Biochemist: The target is a YmaF family protein from Desulfosporosinus, possibly just one domain of it: MRTGLTHVHSFSFVTSVNDQHSHTIAGQTSLGAAYGVSHVHCYKGTTSWNSGHVHYYSNITGPAIYLADGSHVHCHRGTTAMENNHSHSYCGTDYPSC

The starting antibody Fv, numbered sequentially along each chain, is: VH: EVQLVESGGGLVQPGGSLRLSCAASEFDFSFRPMSWVRQAPGKGLEWVSVILGQFYTYYADSVKGRFTISRDNSKNTLYLQMNSLRAEDTGVYYCARGLQQDDGYWGQGTLVTVSS VL: DIQMTQSPSSLSASVGDRVTITCQASQDVYDGLNWYQQKPGKAPKLLIFDATDLHTGVPSRFSASGSGTDFTFTISSLQPEDIATYYCHQNAYETSTFGQGTRLEIK

Folding the sequences together gives this model.
């Protein structure tokens, strides 16, 4: 039975440093979408403002990673859209579903 | 209607390289996992690879280290870079949506022939 | 990679016969098992997903059962248009696998 299709995850993490600054990526994911017998989430938004701009991002998480207490998280990894002739990579984990 | 159109197939010598493309339309490409499946002449289907969003990729053991799946969401295009090609890589290569999400849309396939 | 073994590799049956094809996984794939139909020169068509669920527009004569490692696909009353090769497919993990296929012919 597939699970995780009726919840979202909040996320907040910092991008890589590029062009001598970084941004925060924060928000909530979509509801879960089936992936095999596991699930994933879509997410999109704009980063925090820094150095006069923001970056757009849009992606799909990795599959669920279950923690010892039975809750789960997803990994977020990718690259923001180009803005001001640069972009930022990111790699973070969202907050557990309670 | 969902359309998936593969291209880039052809004749290549063993040890050579080839890049396949799959143009996608009529759905939100950036939020769908995308897969490659191949079929040697007269043989069965063989799953090759999947890409999940911008980053997470998975490969069949037979192609790990030689093939790279990628996508360009701004162009609605899926790619398969095939290096160090072998005769056993010969076959029709299909682009597919939904193999991991079960909605069953496939392209028409493009033929790759690896021969001296 | 997980191995998927279909039985039989080929079979012939008459119109109206009940046809059964089996698929065995080398490890637990839970309900992550699909059935595809492929006619010559065409891309595969999804018939059944999540081990038992009919895809949209698939005739009710097609059915499937099983979970874990042992799965069964059935055509309750074979029709002439059902001539094809049938594949099981596991998608329970990050990688997926097709069975070797079963070629079905009409006597």
């Amino acid at each position: 039975m597939r699970t995780g299709l009726t919840h979202v995850h909040s996320f907040s993490f910092v991008t890589s440093v590029n062009d001598q600054h970084s941004h925060t990526i924060a928000g909530q994911t979509s509801l879960g979408a089936a992936y095999g017998v596991s699930h994933v989430h879509c997410y999109k938004g704009t980063t925090s403002w820094n150095s006069g701009h923001v970056h757009y991002y849009s992606n799909i998480t990795g599959p669920a990673i279950y923690l010892a207490d039975g809750s789960h998280v997803h990994c977020h990894r990718g690259t923001t859209a180009m803005e001001n002739n640069h972009s930022h990579s990111y790699c973070g984990t969202d907050y557990p579903s309670c | 209607e969902v359309q998936l159109v593969e291209s880039g197939g052809g004749l290549v010598q063993p040890g050579g390289s080839l890049r396949l493309s799959c143009a996608a339309s009529e759905f939100d490409f950036s939020f769908r996992p995308m897969s490659w499946v191949r079929q040697a002449p007269g043989k069965g289907l063989e799953w090759v690879s999947v890409i999940l969003g911008q980053f997470y990729t998975y490969y069949a053991d037979s192609v790990k280290g030689r093939f790279t799946i990628s996508r360009d969401n701004s162009k609605n295009t899926l790619y398969l870079q095939m290096n160090s090609l072998r005769a056993e890589d010969t076959g029709v290569y299909y682009c597919a949506r939904g193999l991991q999400q079960d909605d069953g849309y496939w392209g028409q396939g493009t033929l790759v022939t690896v021969s001296s | 990679d997980i191995q998927m073994t279909q039985s039989p590799s080929s079979l012939s049956a008459s119109v109206g016969d009940r046809v059964t094809i089996t698929c065995q996984a080398s490890q637990d794939v839970y309900d992550g098992l699909n059935w595809y139909q492929q006619k010559p020169g065409k891309a595969p068509k999804l018939l059944i997903f999540d081990a038992t669920d009919l895809h949209t527009g698939v005739p009710s004569r097609f059915s499937a059962s099983g979970s874990g490692t042992d799965f069964t696909f059935t055509i309750s009353s074979l029709q002439p248009e059902d001539i094809a090769t049938y594949y099981c497919h596991q998608n329970a993990y990050e990688t997926s696998t097709f069975g070797q296929g079963t070629r079905l012919e009409i006597k």

Where does it sit?

Structural biologist: Across the target's strands around Y35, C42, S58 and R77, and loops carrying R2, G36, V37 and T61. All structures and outcomes here are computed, with no experimental check.

Biochemist: What does heavy-chain F31M, in CDR-H1, do?

Structural biologist: Computed binding goes up, making this the running best. Phenylalanine rests against the target's C42; methionine also reaches S58, perhaps because it is more flexible. Heavy-chain D28 gains a salt bridge to target K44, while heavy-chain D102 loses its bridge to target R2.

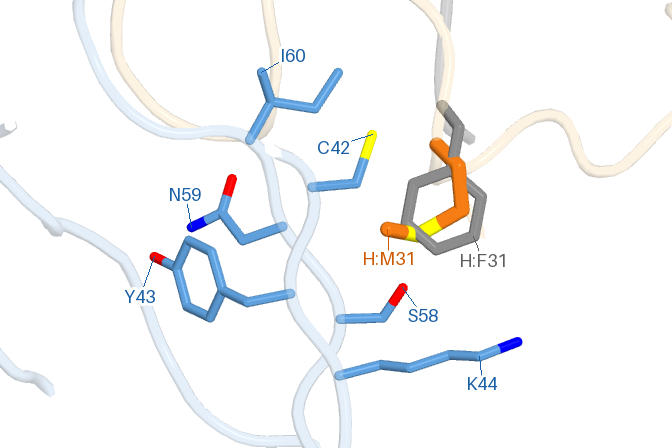
Heavy-chain F31M near target C42 and S58, with the old side chain gray, the new one orange and target residues blue. The close-ups each come from a single predicted structure, whose polar contacts are dashed; the text follows the consensus of the predictions, so the two can differ.

Biochemist: And heavy-chain G53Y, in CDR-H2?

Structural biologist: It underperforms badly in silico, with no reliable placement. Glycine only grazes the target's N59 and I60, and there may be no room for a ring.

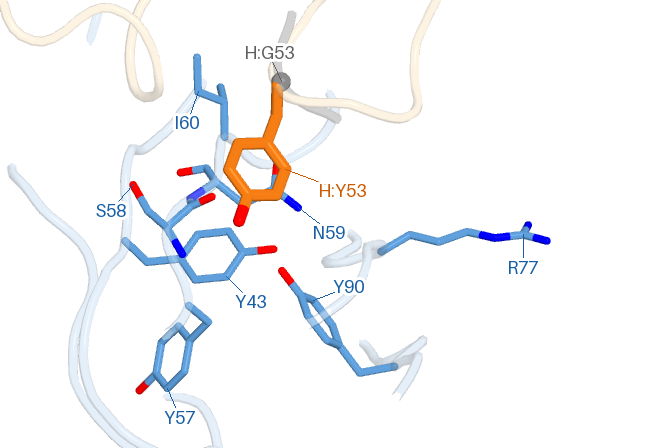
Heavy-chain G53Y overlaid on the earlier pose, near target N59 and I60.

Biochemist: What about heavy-chain S30Y, in CDR-H1?

Structural biologist: Predicted binding is about unchanged, so serine stays. A hydrogen bond to target S58 gives way to ring packing. Heavy-chain P33 and Q100 gain contacts with target Y35 and G36, respectively, but the K44 salt bridge disappears, plausibly an even trade.

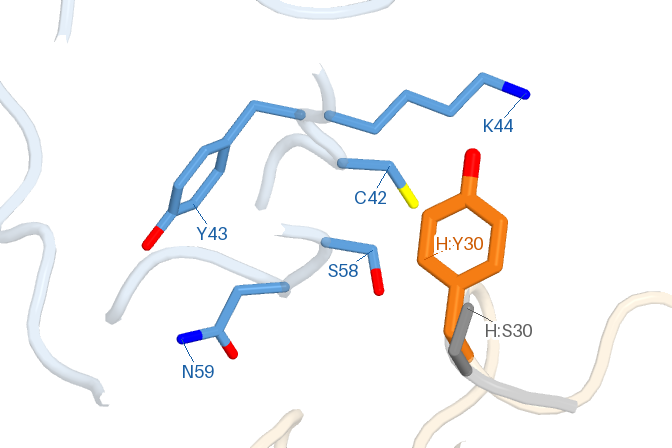
Heavy-chain S30Y beside target S58.

Biochemist: Heavy-chain M31I?

Structural biologist: It comes out far behind in the prediction, and its position is uncertain. Isoleucine branches next to the backbone, unlike methionine or phenylalanine, which may hinder its fit against the target's C42 and S58.

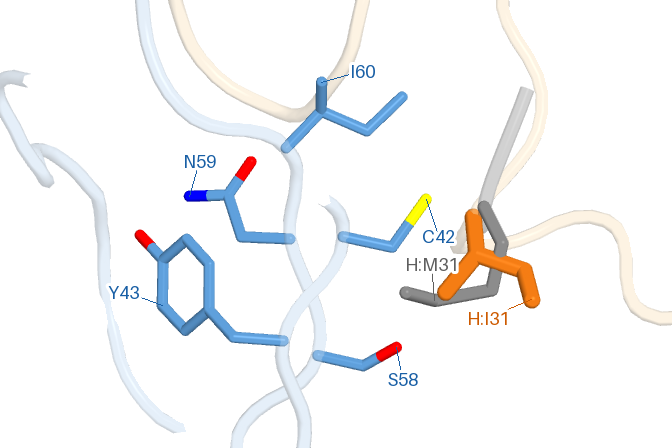
Heavy-chain M31I near target C42 and S58.

Biochemist: How about heavy-chain S30R + light-chain A92G?

Structural biologist: The pair is predicted to bind much more weakly, without a dependable pose. It replaces the serine bonded to target S58 and a CDR-L3 alanine brushing target G36 and V37. Added charge or a looser backbone could be responsible; the mutations aren't separated.

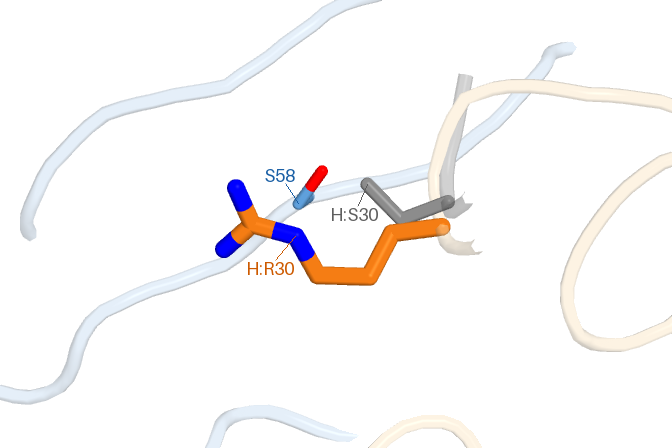
Heavy-chain S30R beside target S58.

Biochemist: Heavy-chain F55Y, in CDR-H2?

Structural biologist: Computed binding holds level, and phenylalanine stays. Both rings lie against the target's R77. Tyrosine adds a hydrogen bond to it, which may merely replace one with water.

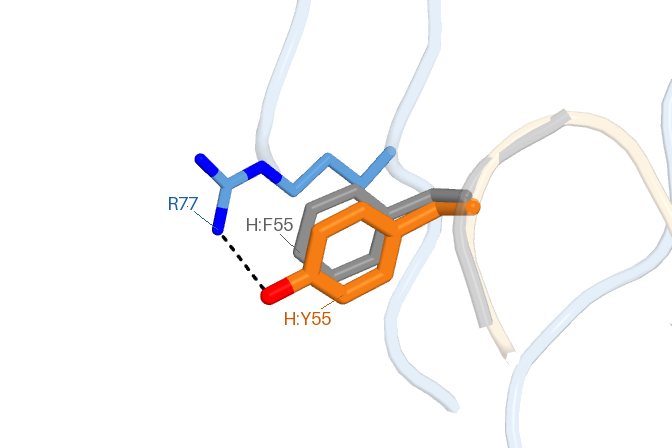
Heavy-chain F55Y beside target R77.

Biochemist: What happens with heavy-chain M31F + Q101T?

Structural biologist: Computed binding drops sharply, and the pose becomes unreliable. The mutations replace the methionine against target C42 and S58 and shorten a CDR-H3 residue skimming target A34. Reverting to phenylalanine alone just restores the starting design, which has a defined interface, so threonine probably contributes.

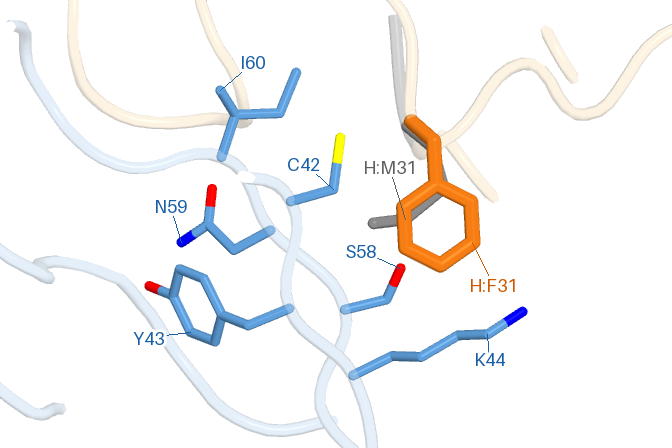
Heavy-chain M31F overlaid on the earlier pose, near target C42 and S58.

Biochemist: And heavy-chain Q54S, in CDR-H2?

Structural biologist: It ties in silico, so glutamine stays. Glutamine hydrogen-bonds to the target's backbone at S58 and T79 and lies against N59 and G78. Serine gives those up, keeping the backbone bond to N59 and adding another bond there. Heavy-chain D28 and S30 lose their contacts, while gains by heavy-chain Y56 and Q100 may compensate.

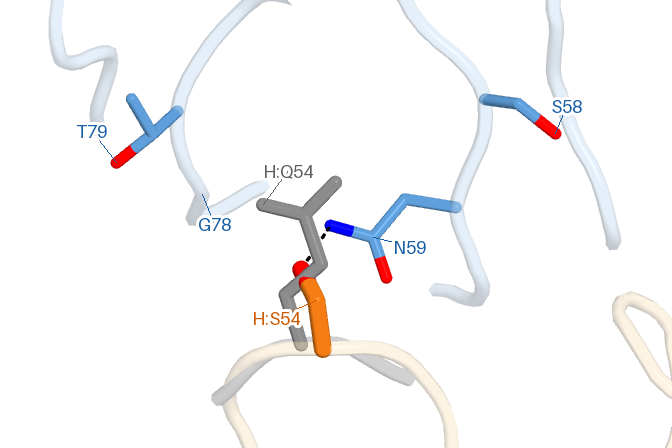
Heavy-chain Q54S among target S58, N59, G78 and T79.

Biochemist: Heavy-chain P33Q, in CDR-H1?

Structural biologist: This is predicted to weaken binding. Proline sits against target I60, whereas glutamine meets Y35, and heavy-chain M31 picks up target K44. Those additions apparently don't repay the lost nonpolar contact or proline's rigidity.

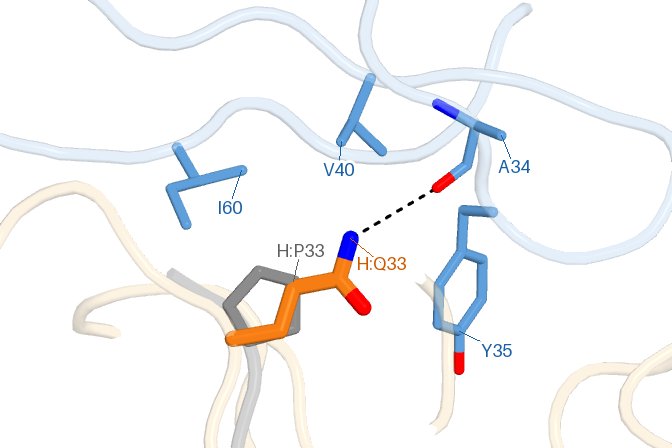
Heavy-chain P33Q near target Y35 and I60.

Biochemist: What of light-chain E94L, in CDR-L3?

Structural biologist: The variant falls far behind in the prediction, with no trustworthy pose. Glutamate hydrogen-bonds to target Y35 through its own backbone, which leucine shares, so the contacts don't explain this.

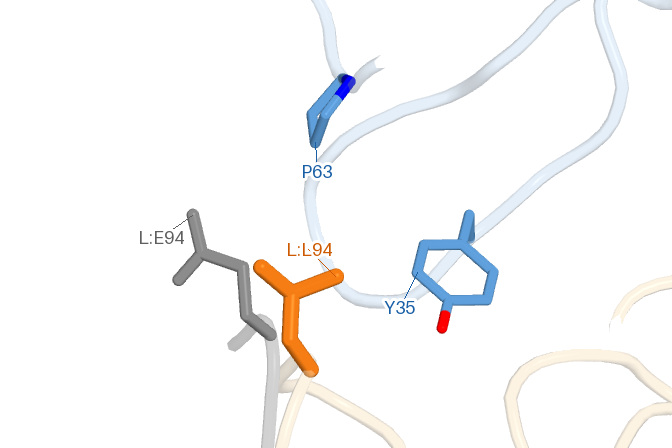
Light-chain E94L near target Y35 and P63.

Biochemist: Heavy-chain Y56W, in CDR-H2?

Structural biologist: It is predicted to weaken binding greatly, and placement is uncertain. Tyrosine rests on the target's T61 and G62. The larger ring seems poorly accommodated in this background, though the contacts don't say why.

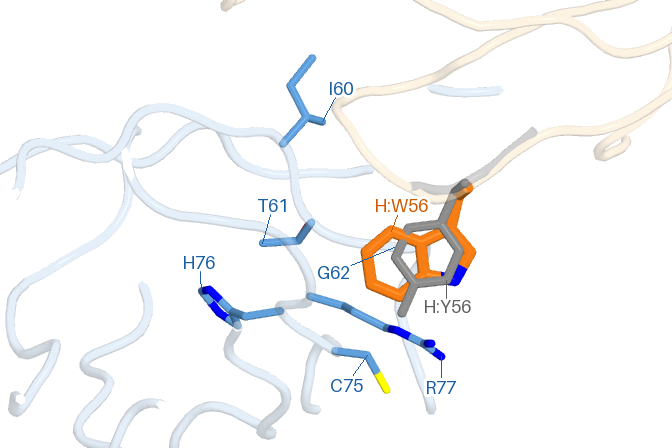
Heavy-chain Y56W near target T61, G62 and R77.

Biochemist: And heavy-chain L52V + F55Y, both in CDR-H2?

Structural biologist: Computed binding falls steeply, leaving no credible pose. F55Y alone, beside target R77, is neutral, which implicates valine or the combination. Leucine contacts target Y35, and valine may be too short to reach it.

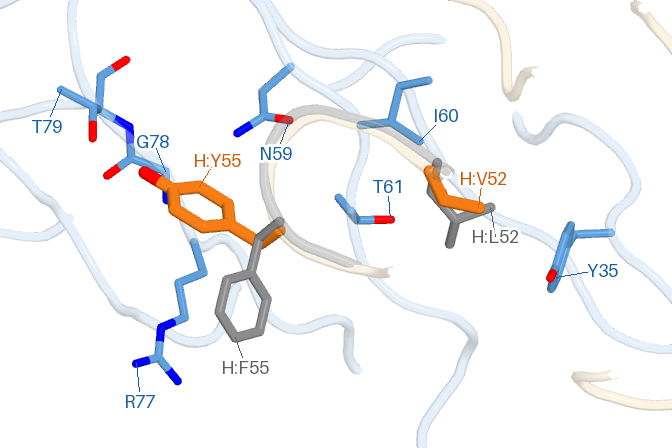
Heavy-chain L52V + F55Y overlaid on the earlier pose, near target Y35 and R77.

Biochemist: What about heavy-chain L52Y?

Structural biologist: It underperforms heavily in silico and cannot be placed reliably. Taken with the valine variant, this suggests the space beside target Y35 suits leucine's particular size and shape.

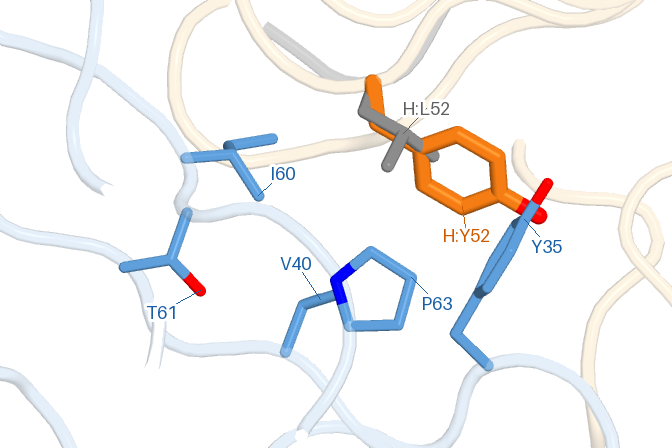
Heavy-chain L52Y overlaid on the earlier pose, near target Y35 and I60.

Biochemist: Light-chain G32Y, in CDR-L1?

Structural biologist: It is predicted to bind more tightly and joins heavy-chain F31M in the running best. Glycine hardly reaches the target's R2. Tyrosine lies against R2, G36 and V37 and hydrogen-bonds to the G36 backbone, apparently filling vacant space while satisfying a polar group.

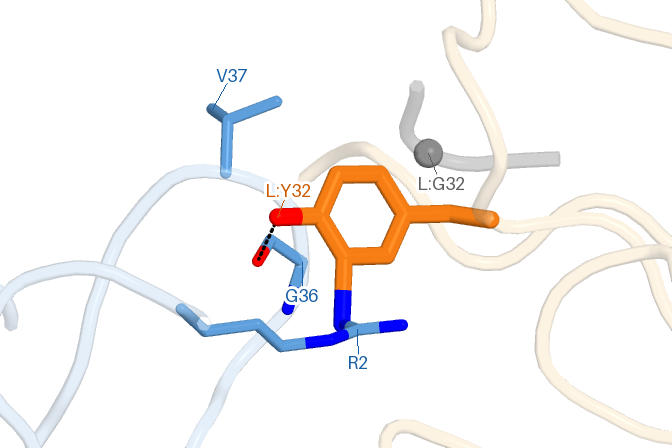
Light-chain G32Y beside target R2, G36 and V37.

Biochemist: And light-chain D50Y, in CDR-L2?

Structural biologist: Predicted binding stays about the same, so aspartate remains. Its salt bridge with target R2 becomes ring packing. Arginine can partner either an acid or an aromatic face, and here they seem comparable.

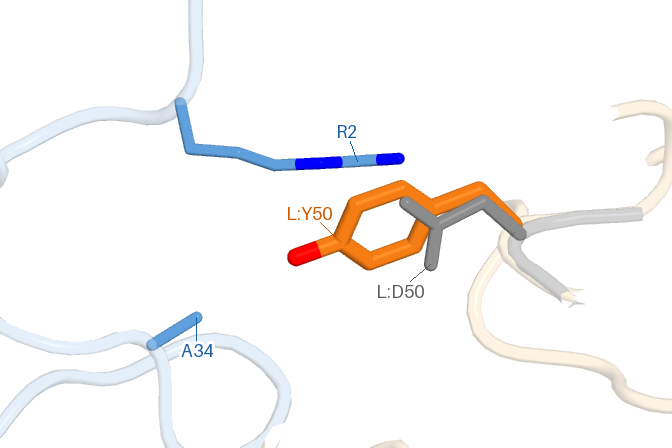
Light-chain D50Y beside target R2.

Biochemist: Heavy-chain Y56W + light-chain N91H?

Structural biologist: The pair outperforms the running best in silico and is kept. Tryptophan retains target T61 and G62 and extends to C75, H76 and R77. Histidine, in CDR-L3, only brushes target G36, as asparagine does. Given tryptophan's earlier result, its benefit may depend on light-chain H91, Y32 or both; neither new mutation can take sole credit.

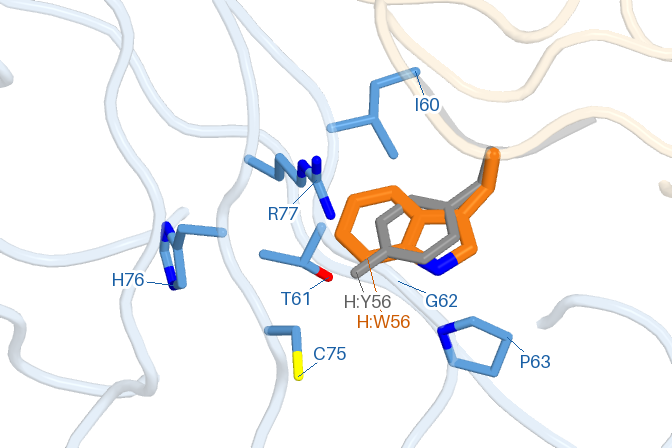
Heavy-chain Y56W near target T61, G62, C75, H76 and R77.

Biochemist: Which design is best overall?

Structural biologist: That one, carrying heavy-chain F31M + Y56W and light-chain G32Y + N91H. It comes out far ahead of the start in the prediction, with a confidently modelled interface: VH: EVQLVESGGGLVQPGGSLRLSCAASEFDFSMRPMSWVRQAPGKGLEWVSVILGQFWTYYADSVKGRFTISRDNSKNTLYLQMNSLRAEDTGVYYCARGLQQDDGYWGQGTLVTVSS VL: DIQMTQSPSSLSASVGDRVTITCQASQDVYDYLNWYQQKPGKAPKLLIFDATDLHTGVPSRFSASGSGTDFTFTISSLQPEDIATYYCHQHAYETSTFGQGTRLEIK

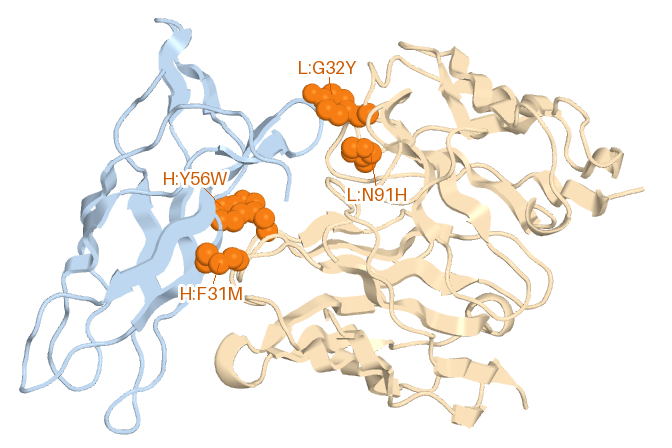
The final complex, with the target pale blue, the binder pale orange and side chains differing from the start as orange spheres.

Biochemist: So what does this target want?

Structural biologist: The predictions favor flexible methionine at heavy-chain 31 against target C42 and S58, and tyrosine at light-chain 32 against target R2, G36 and V37. Tryptophan at heavy-chain 56 spans the target's T61 to R77 patch, but is favored only in the design with light-chain Y32 and H91.

They also favor keeping heavy-chain P33 against target I60, leucine at heavy-chain 52 against target Y35, and glycine at heavy-chain 53. There is latitude for serine or tyrosine at heavy-chain 30, glutamine or serine at heavy-chain 54, phenylalanine or tyrosine at heavy-chain 55, and aspartate or tyrosine at light-chain 50.

They argue against isoleucine at heavy-chain 31, glutamine at heavy-chain 33, tyrosine at heavy-chain 52 or 53, and leucine at light-chain 94. Heavy-chain L52V, Q101T and S30R and light-chain A92G are suspect too, though each appears only in combination.